# Designing a minibinder against a strand edge and helix of LAGE3

A β-strand lying beside a helix poses two chemical problems at once. Its backbone needs well-aligned hydrogen-bond partners, while the neighbouring side chains need a complementary surface that does not strand charges away from water. The site studied here, on the EKC/KEOPS complex subunit LAGE3 from Bufo, was of this kind. No experiments were involved: all structures and binding effects were computational predictions.

Target sequence: MMAAALQFQLHVPFPCSREAQIAHDSLSPDAEPRKGGVSKTLSVTDNVLHVQWRADEARILRVSVGSFLEHLSLVVQTMARFGPALPGPLTS

Starting minibinder, 94 residues: QALKFRIIFEDEDEDEFDEYFEELREALNIRPSSNLVDKALDILDFILEAFPDASISIDLDPNAPILIFRVRDNNSGKTFIIRVSDGELVIYKE

The predicted pose of the binder on its target:
Amino acid sequence: MMAAALQFQLHVPFPCSREAQIAHDSLSPDAEPRKGGVSKTLSVTDNVLHVQWRADEARILRVSVGSFLEHLSLVVQTMARFGPALPGPLTS
Amino acid sequence: QALKFRIIFEDEDEDEFDEYFEELREALNIRPSSNLVDKALDILDFILEAFPDASISIDLDPNAPILIFRVRDNNSGKTFIIRVSDGELVIYKE
């Protein structure tokens, strides 16, 4: 019987490794990740943010993934407005 | 804009998969203006319902409108890729 544990991986490429690292640092769980049959691990390789979930149930996984994607969207929008570099003269 | 829907398989009979993916195409076409995150969640929901024991990975570029799901159904051992871009959905067997 296959185990009920679900695995889900997300790969998010950024324009450079500095942006991937900033996103990683912004999205990393604090010292106290939430309990409830789900775990999430973040890492960066080159310019790609990797996120891996393991969850006991699909509903728990979906909630955790949805929350992360909302947070990721906010981080990306923030980086697009303020950097990684400070806003300077725009050519467009 | 209607999401275009293509299924690309090797020369194999995949008729049962066609019905699953036709349902996905119709669900996404009902709300074609959803953003990339909403599309990703809708596709994730579909995959988890259709393949409750699956290993799923997504390549998501938040600055480009491309999602690539790589799905392995652990029950059947089959793998396939769902690529979603602006206005297009392509499914093919790995």

Each variant was made from, and compared with, the parent sequence, meaning the best design at that point. Residues below belong to the binder unless identified as the target's.

## Strand 2 and its surroundings

The L41I+D45K+D53E+L60Y variant was predicted to bind about as tightly as the starting design. Its mutations spanned helix 2 (positions 41 and 45), a loop (53) and strand 2 (60). Neither design could be placed reliably on the target, so there were no contacts to compare, and the starting design remained the parent sequence.

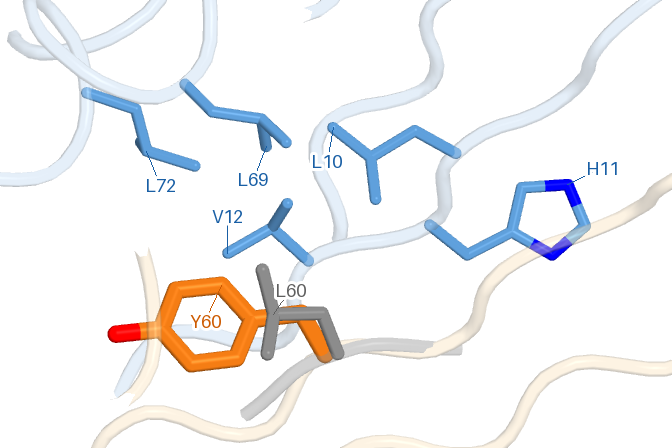
L60Y near target L10, H11 and L69, with the old side chain in gray, the new one in orange and target residues in blue. Dashes in these pictures mark polar contacts in a single prediction; the discussion ignores those that don't recur across predictions.

Due to P62M, the modelled interaction was greatly reinforced. The binder now took up a defined position, with M62 of strand 2 resting against target L72 and V76. Methionine offers a flexible nonpolar side chain, and replacing proline also restores a backbone NH, which may have helped the strand form. This variant became the parent sequence.

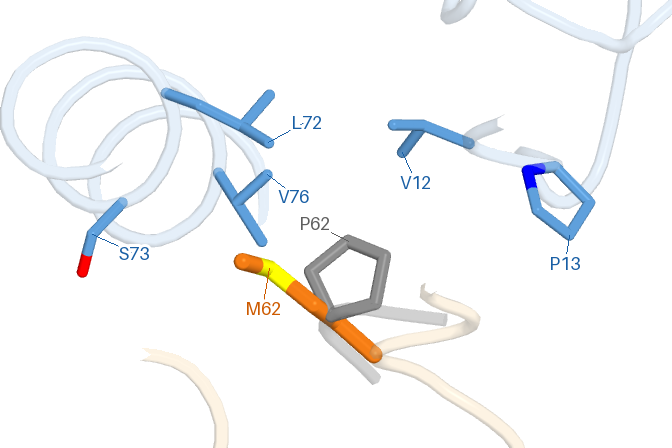
P62M among target V12, P13, L72, S73 and V76.

Predicted affinity after D61Y was essentially unchanged. Both aspartate and tyrosine at this strand 2 position lay against target P13. L60 gained contact with target L10 while M62 lost target L72, possibly an even exchange. The parent sequence was kept.

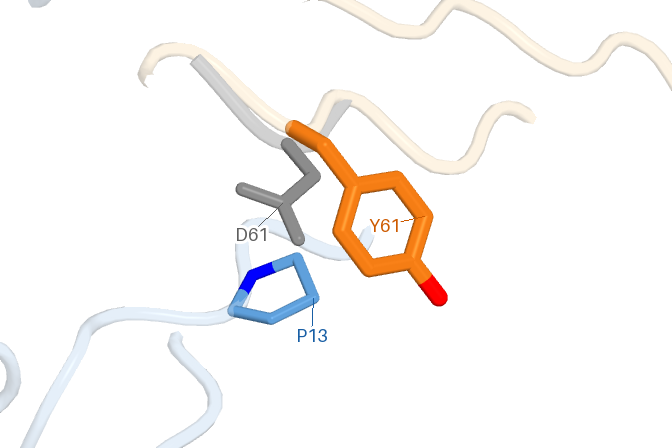
D61Y beside target P13.

The binder was changed by P52A+A54G+D59L+L60W. What followed was a severe impairment of predicted binding, with no reliable placement. In the parent sequence, loop residues P52 and A54 only grazed the target, whereas in strand 2 the D59 side chain lay against target H11 and L60 formed a backbone hydrogen bond with it. A bulky tryptophan or a looser loop might have disturbed this pairing, but no mutation could be singled out.

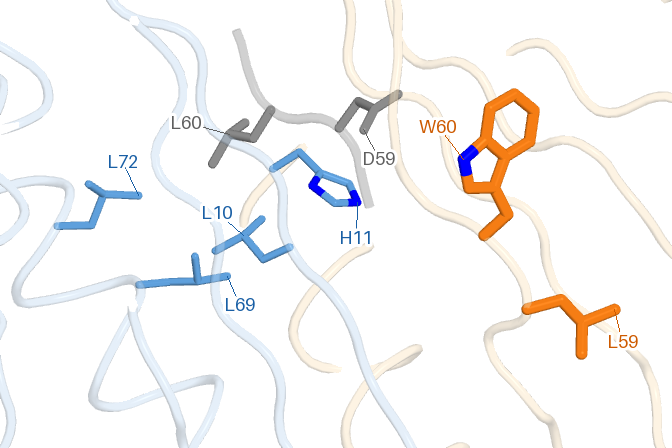
L60W and D59L overlaid on the parent pose, near target L10, H11, L69 and L72.

## Helix 2 and the adjoining strand

The L48R variant was predicted to bind far less tightly than the parent sequence. In helix 2, L48 had packed against target A58 and R62; arginine kept only the first of these contacts. L44 also lost target R62, and a new hydrogen bond from D59 to target H11 did not compensate. A positive charge probably suited neither the nonpolar patch nor the target's nearby arginine.

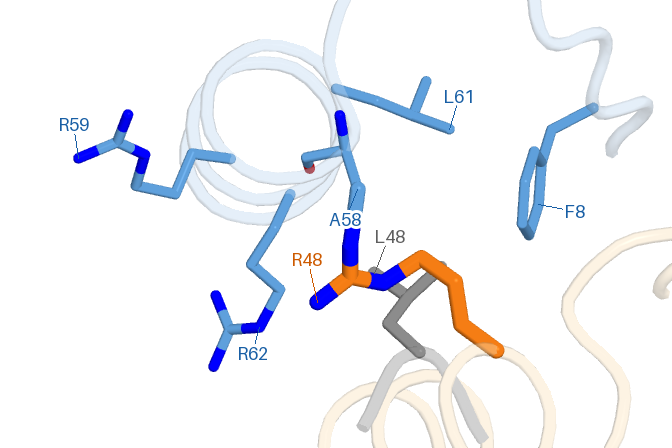
L48R near target A58, R59, L61 and R62.

With L44R+I56V+D59R+L60M, the computed interaction was badly undermined, and no dependable complex emerged. L44 had sat against target F8, R62 and V65, while I56 had touched target F8 and paired with the backbone of target Q7 and Q9. D59 and L60 had both engaged target H11. Burying a charge at position 44 was a plausible cause, although it was not tested alone.

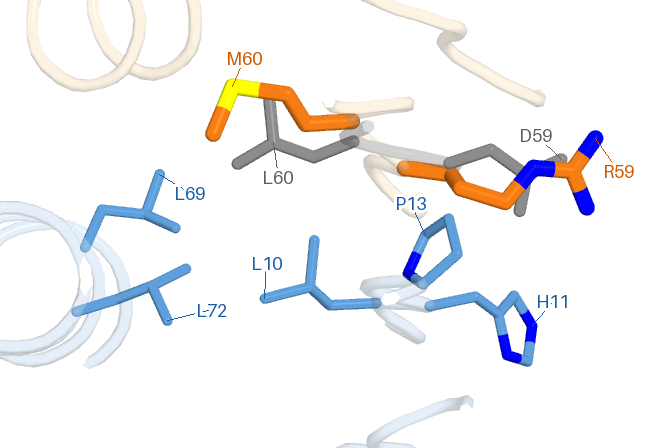
L60M and D59R overlaid on the parent pose, near target L10, H11 and P13.

## The loop and the start of strand 2

Modelled affinity after S57G stayed about the same. The strand 2 serine had only brushed target Q9 and H11, so there was apparently little to lose. Glycine retained a faint contact with target Q9, and D59 gained a hydrogen bond to target H11.

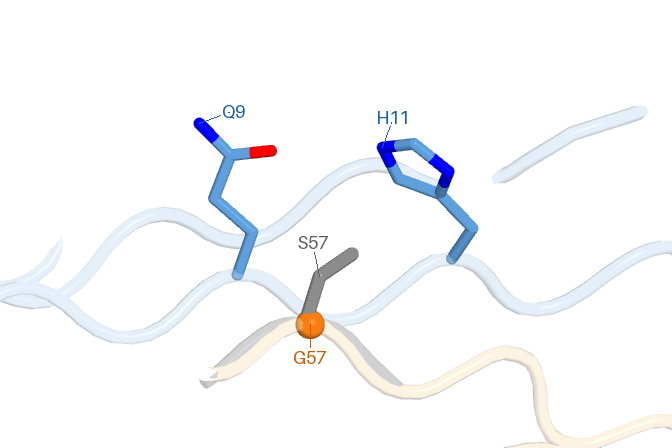
S57G opposite target Q9 and H11.

The loop was changed by P52L, with no net effect on predicted binding. Proline had made glancing contact with target L6 and A58, and leucine found no lasting partner, which suggested a peripheral position. The hydrogen bond between D59 and target H11 appeared again.

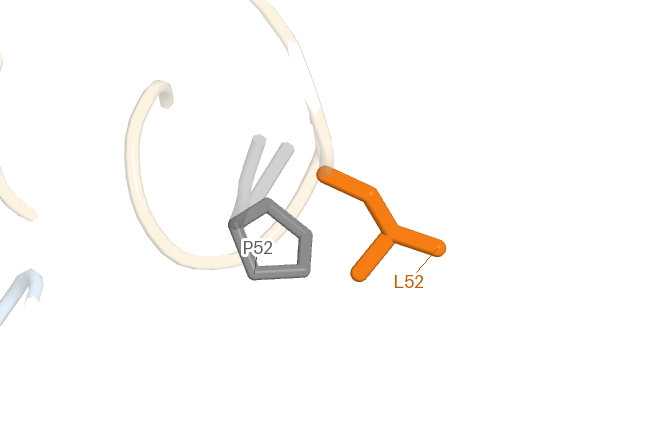
P52L, with no target residue close enough to be drawn.

The S57E variant was expected to bind about as tightly as the parent sequence. Unlike serine, glutamate both packed against target H11 and hydrogen-bonded to it. An exposed polar bond competes with water, which may explain why the added contact brought no clear gain. None of these three neutral mutations was carried forward.

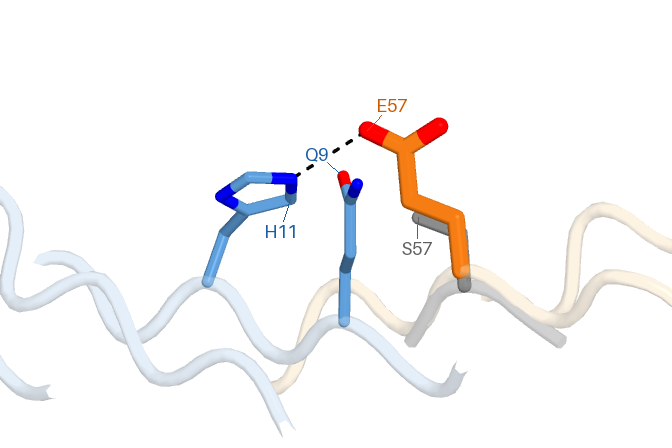
S57E beside target Q9 and H11.

## The surface facing target F8 and R62

Due to L44F+D45Q+L48Q+D59E, the predicted interaction was strongly weakened. F44 kept the leucine's partners, target F8, R62 and V65, but Q45 lost the salt bridge that D45 had made with target R62. Q48 merely skimmed the patch that L48 had covered, E59 made only slight contact with target H11, and M62 lost target L72. The loss of both charge pairing and nonpolar packing on helix 2 was a likely explanation, though their shares could not be separated.

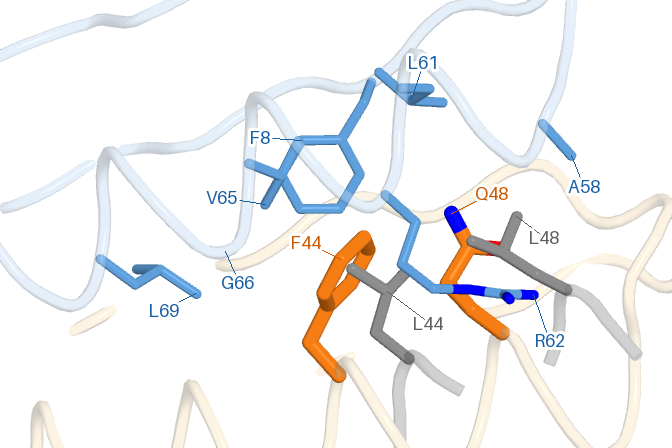
L44F and L48Q facing target F8, A58, R62 and V65.

Computed affinity after L44D+I56L+S57H+L60M was sharply reduced, and the binder no longer docked convincingly. Aspartate put a charge where L44 had met target F8 and V65, while the other mutations altered the strand running along target Q7 to H11. Both variants with a charge at position 44 thus fared poorly, but both also carried L60M and a change at position 56.

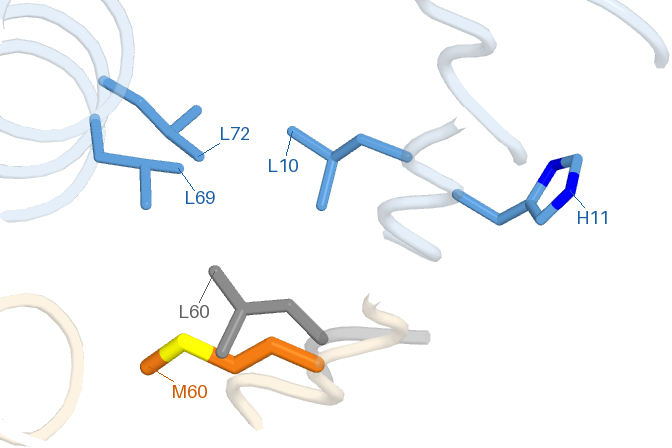
L60M overlaid on the parent pose, near target L10, H11, L69 and L72.

Helix 2 was changed by L48M. Predicted binding held level, and leucine was retained. Methionine preserved the packing against target A58 and R62. Set beside L48R, this suggested that the position needed nonpolar character more than the exact shape of leucine.

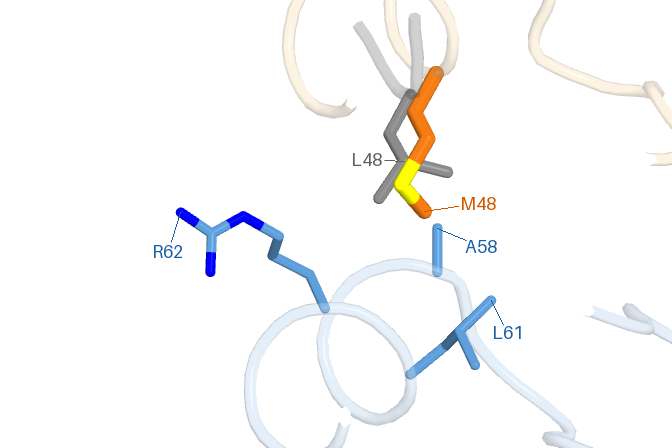
L48M beside target A58, L61 and R62.

The L48I+A54L+I56Y+I58T variant was predicted to bind much less tightly than the parent sequence. I48 kept the leucine's contacts and L54 stayed marginal, but the binder shifted. Y56 lay against target L6 instead of F8 and kept its backbone bond only to target Q7. I58 had paired with target Q9 and H11 and covered target F8 and L10; T58 paired with target Q7 and Q9 and covered only F8. Although F69 reached target F8, D61 lost target P13 and M62 lost target L72 and V76. Replacing the two strand isoleucines may have spoiled the fit, but neither change was isolated.

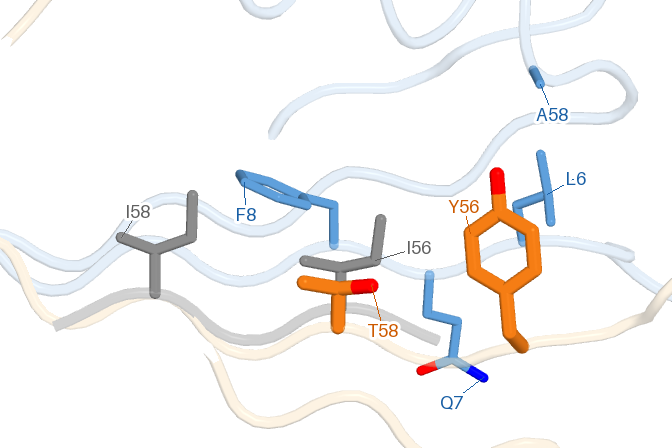
I58T and I56Y near target L6, Q7, F8 and A58, with the old binder overlaid on the new pose.

## Helix 2 near target L69

With A40P, the modelled interaction was greatly undermined. Contacts did not readily explain this: proline packed against target L69, which alanine had scarcely reached, and L41, D59 and L60 all gained contacts, although L44 lost target R62. Proline cannot donate a helical backbone hydrogen bond, so strain in helix 2 was a reasonable inference.

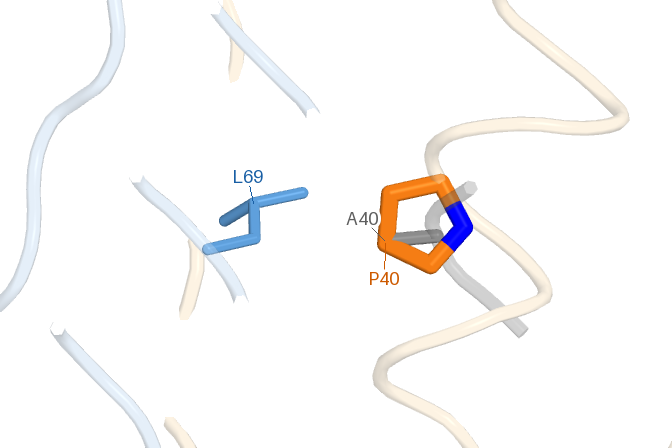
A40P beside target L69.

Predicted affinity after L41K+L48F+A54L+D59S fell steeply, and the binder's position became uncertain. L41 had rested on target R62, G66 and L69, where lysine could have met both repulsion and poor solvation. Crowding by F48 near target A58 or a poorer fit of S59 to target H11 might also have contributed; A54 had hardly engaged the target. The parent sequence still carried P62M alone.

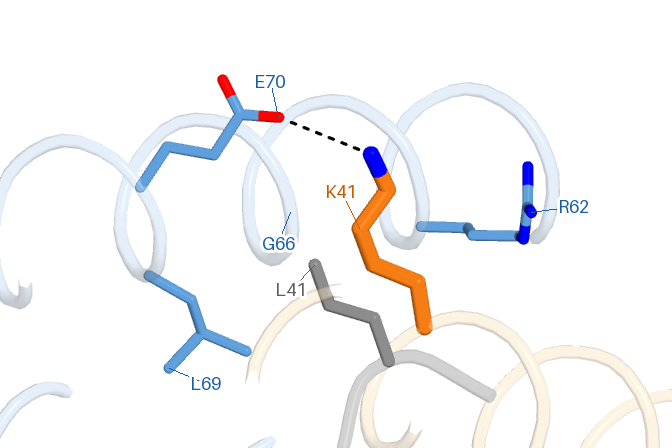
L41K near target R62, G66, L69 and E70.

## The loop and the strand pairing

The loop was changed by S55T, which left computed binding about where it was. Serine had lightly touched target Q7, and threonine made no persistent contact, so that touch seemed dispensable. The mutation was not kept.

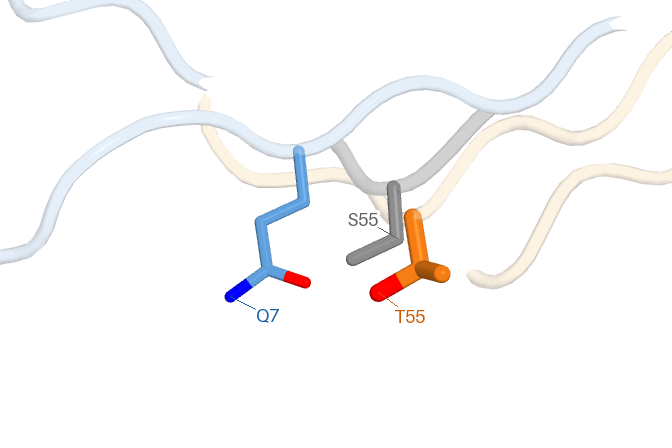
S55T near target Q7.

The I30E+D53G+S55P+D61Y variant was predicted to bind more tightly than the parent sequence, and all four mutations were kept. Position 30 in helix 1 had no stable target contact before or after, and G53 gave up a slight touch on target L6. P55 packed against target A5, while position 61 left target P13 and only brushed target H11.

The strand pairing slid by two residues. I56 now bonded to the backbone of target A5 and Q7 and packed against target L6 instead of F8, while I58 paired with target Q7 and Q9. L44 lost target R62, showing that this contact was not essential. Proline may have shaped the loop for the new alignment, but no single mutation could be credited, and D61Y alone had been neutral.

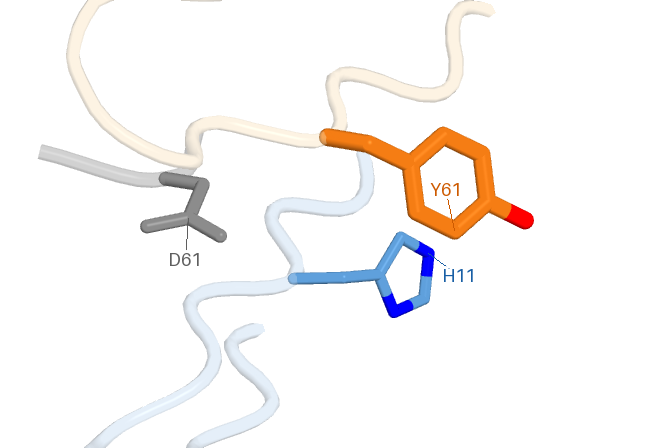
D61Y near target H11, with the old binder overlaid on the new pose.

## The interface as a whole

The best design carried I30E+D53G+S55P+D61Y+P62M. Its interface was modelled with confidence, and its predicted binding was far better than that of the starting design.

Final sequence: QALKFRIIFEDEDEDEFDEYFEELREALNERPSSNLVDKALDILDFILEAFPGAPISIDLYMNAPILIFRVRDNNSGKTFIIRVSDGELVIYKE

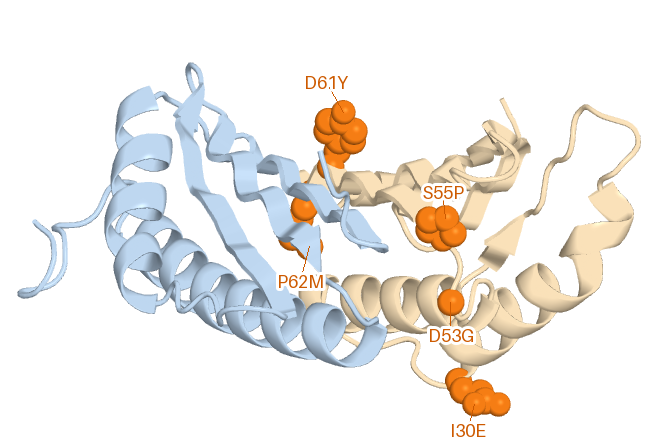
The final complex, with the target in pale blue, the binder in pale orange and side chains that differ from the start as orange spheres.

The predictions favored a binder that paired its backbone with target A5, Q7, Q9 and H11 through a strand of alternating nonpolar residues. In the best design, I56 covered target L6, I58 covered target F8, L60 covered target F8 and L10, and M62 reached target L69. At either end, P55 met target A5 and N63 met target P13, while between them D59 hydrogen-bonded to target H11. Methionine in place of proline at position 62 was the only gain traced to a single mutation.

Against the target helix, the favored surface was aliphatic: V37 and L41 at target L69, L44 at target V65 and neighbouring F8, and leucine or methionine at position 48 by target A58. An acidic D45 complemented target R62.

The predictions argued against proline at positions 40 and 62 and arginine at 48. Less directly, from combined mutations, they argued against charged or polar residues at 41, 44, 48 and 58, and against losing the acid at 45. The single changes tried at peripheral positions 52, 55, 57 and 61 made little predicted difference, even when they added a hydrogen bond.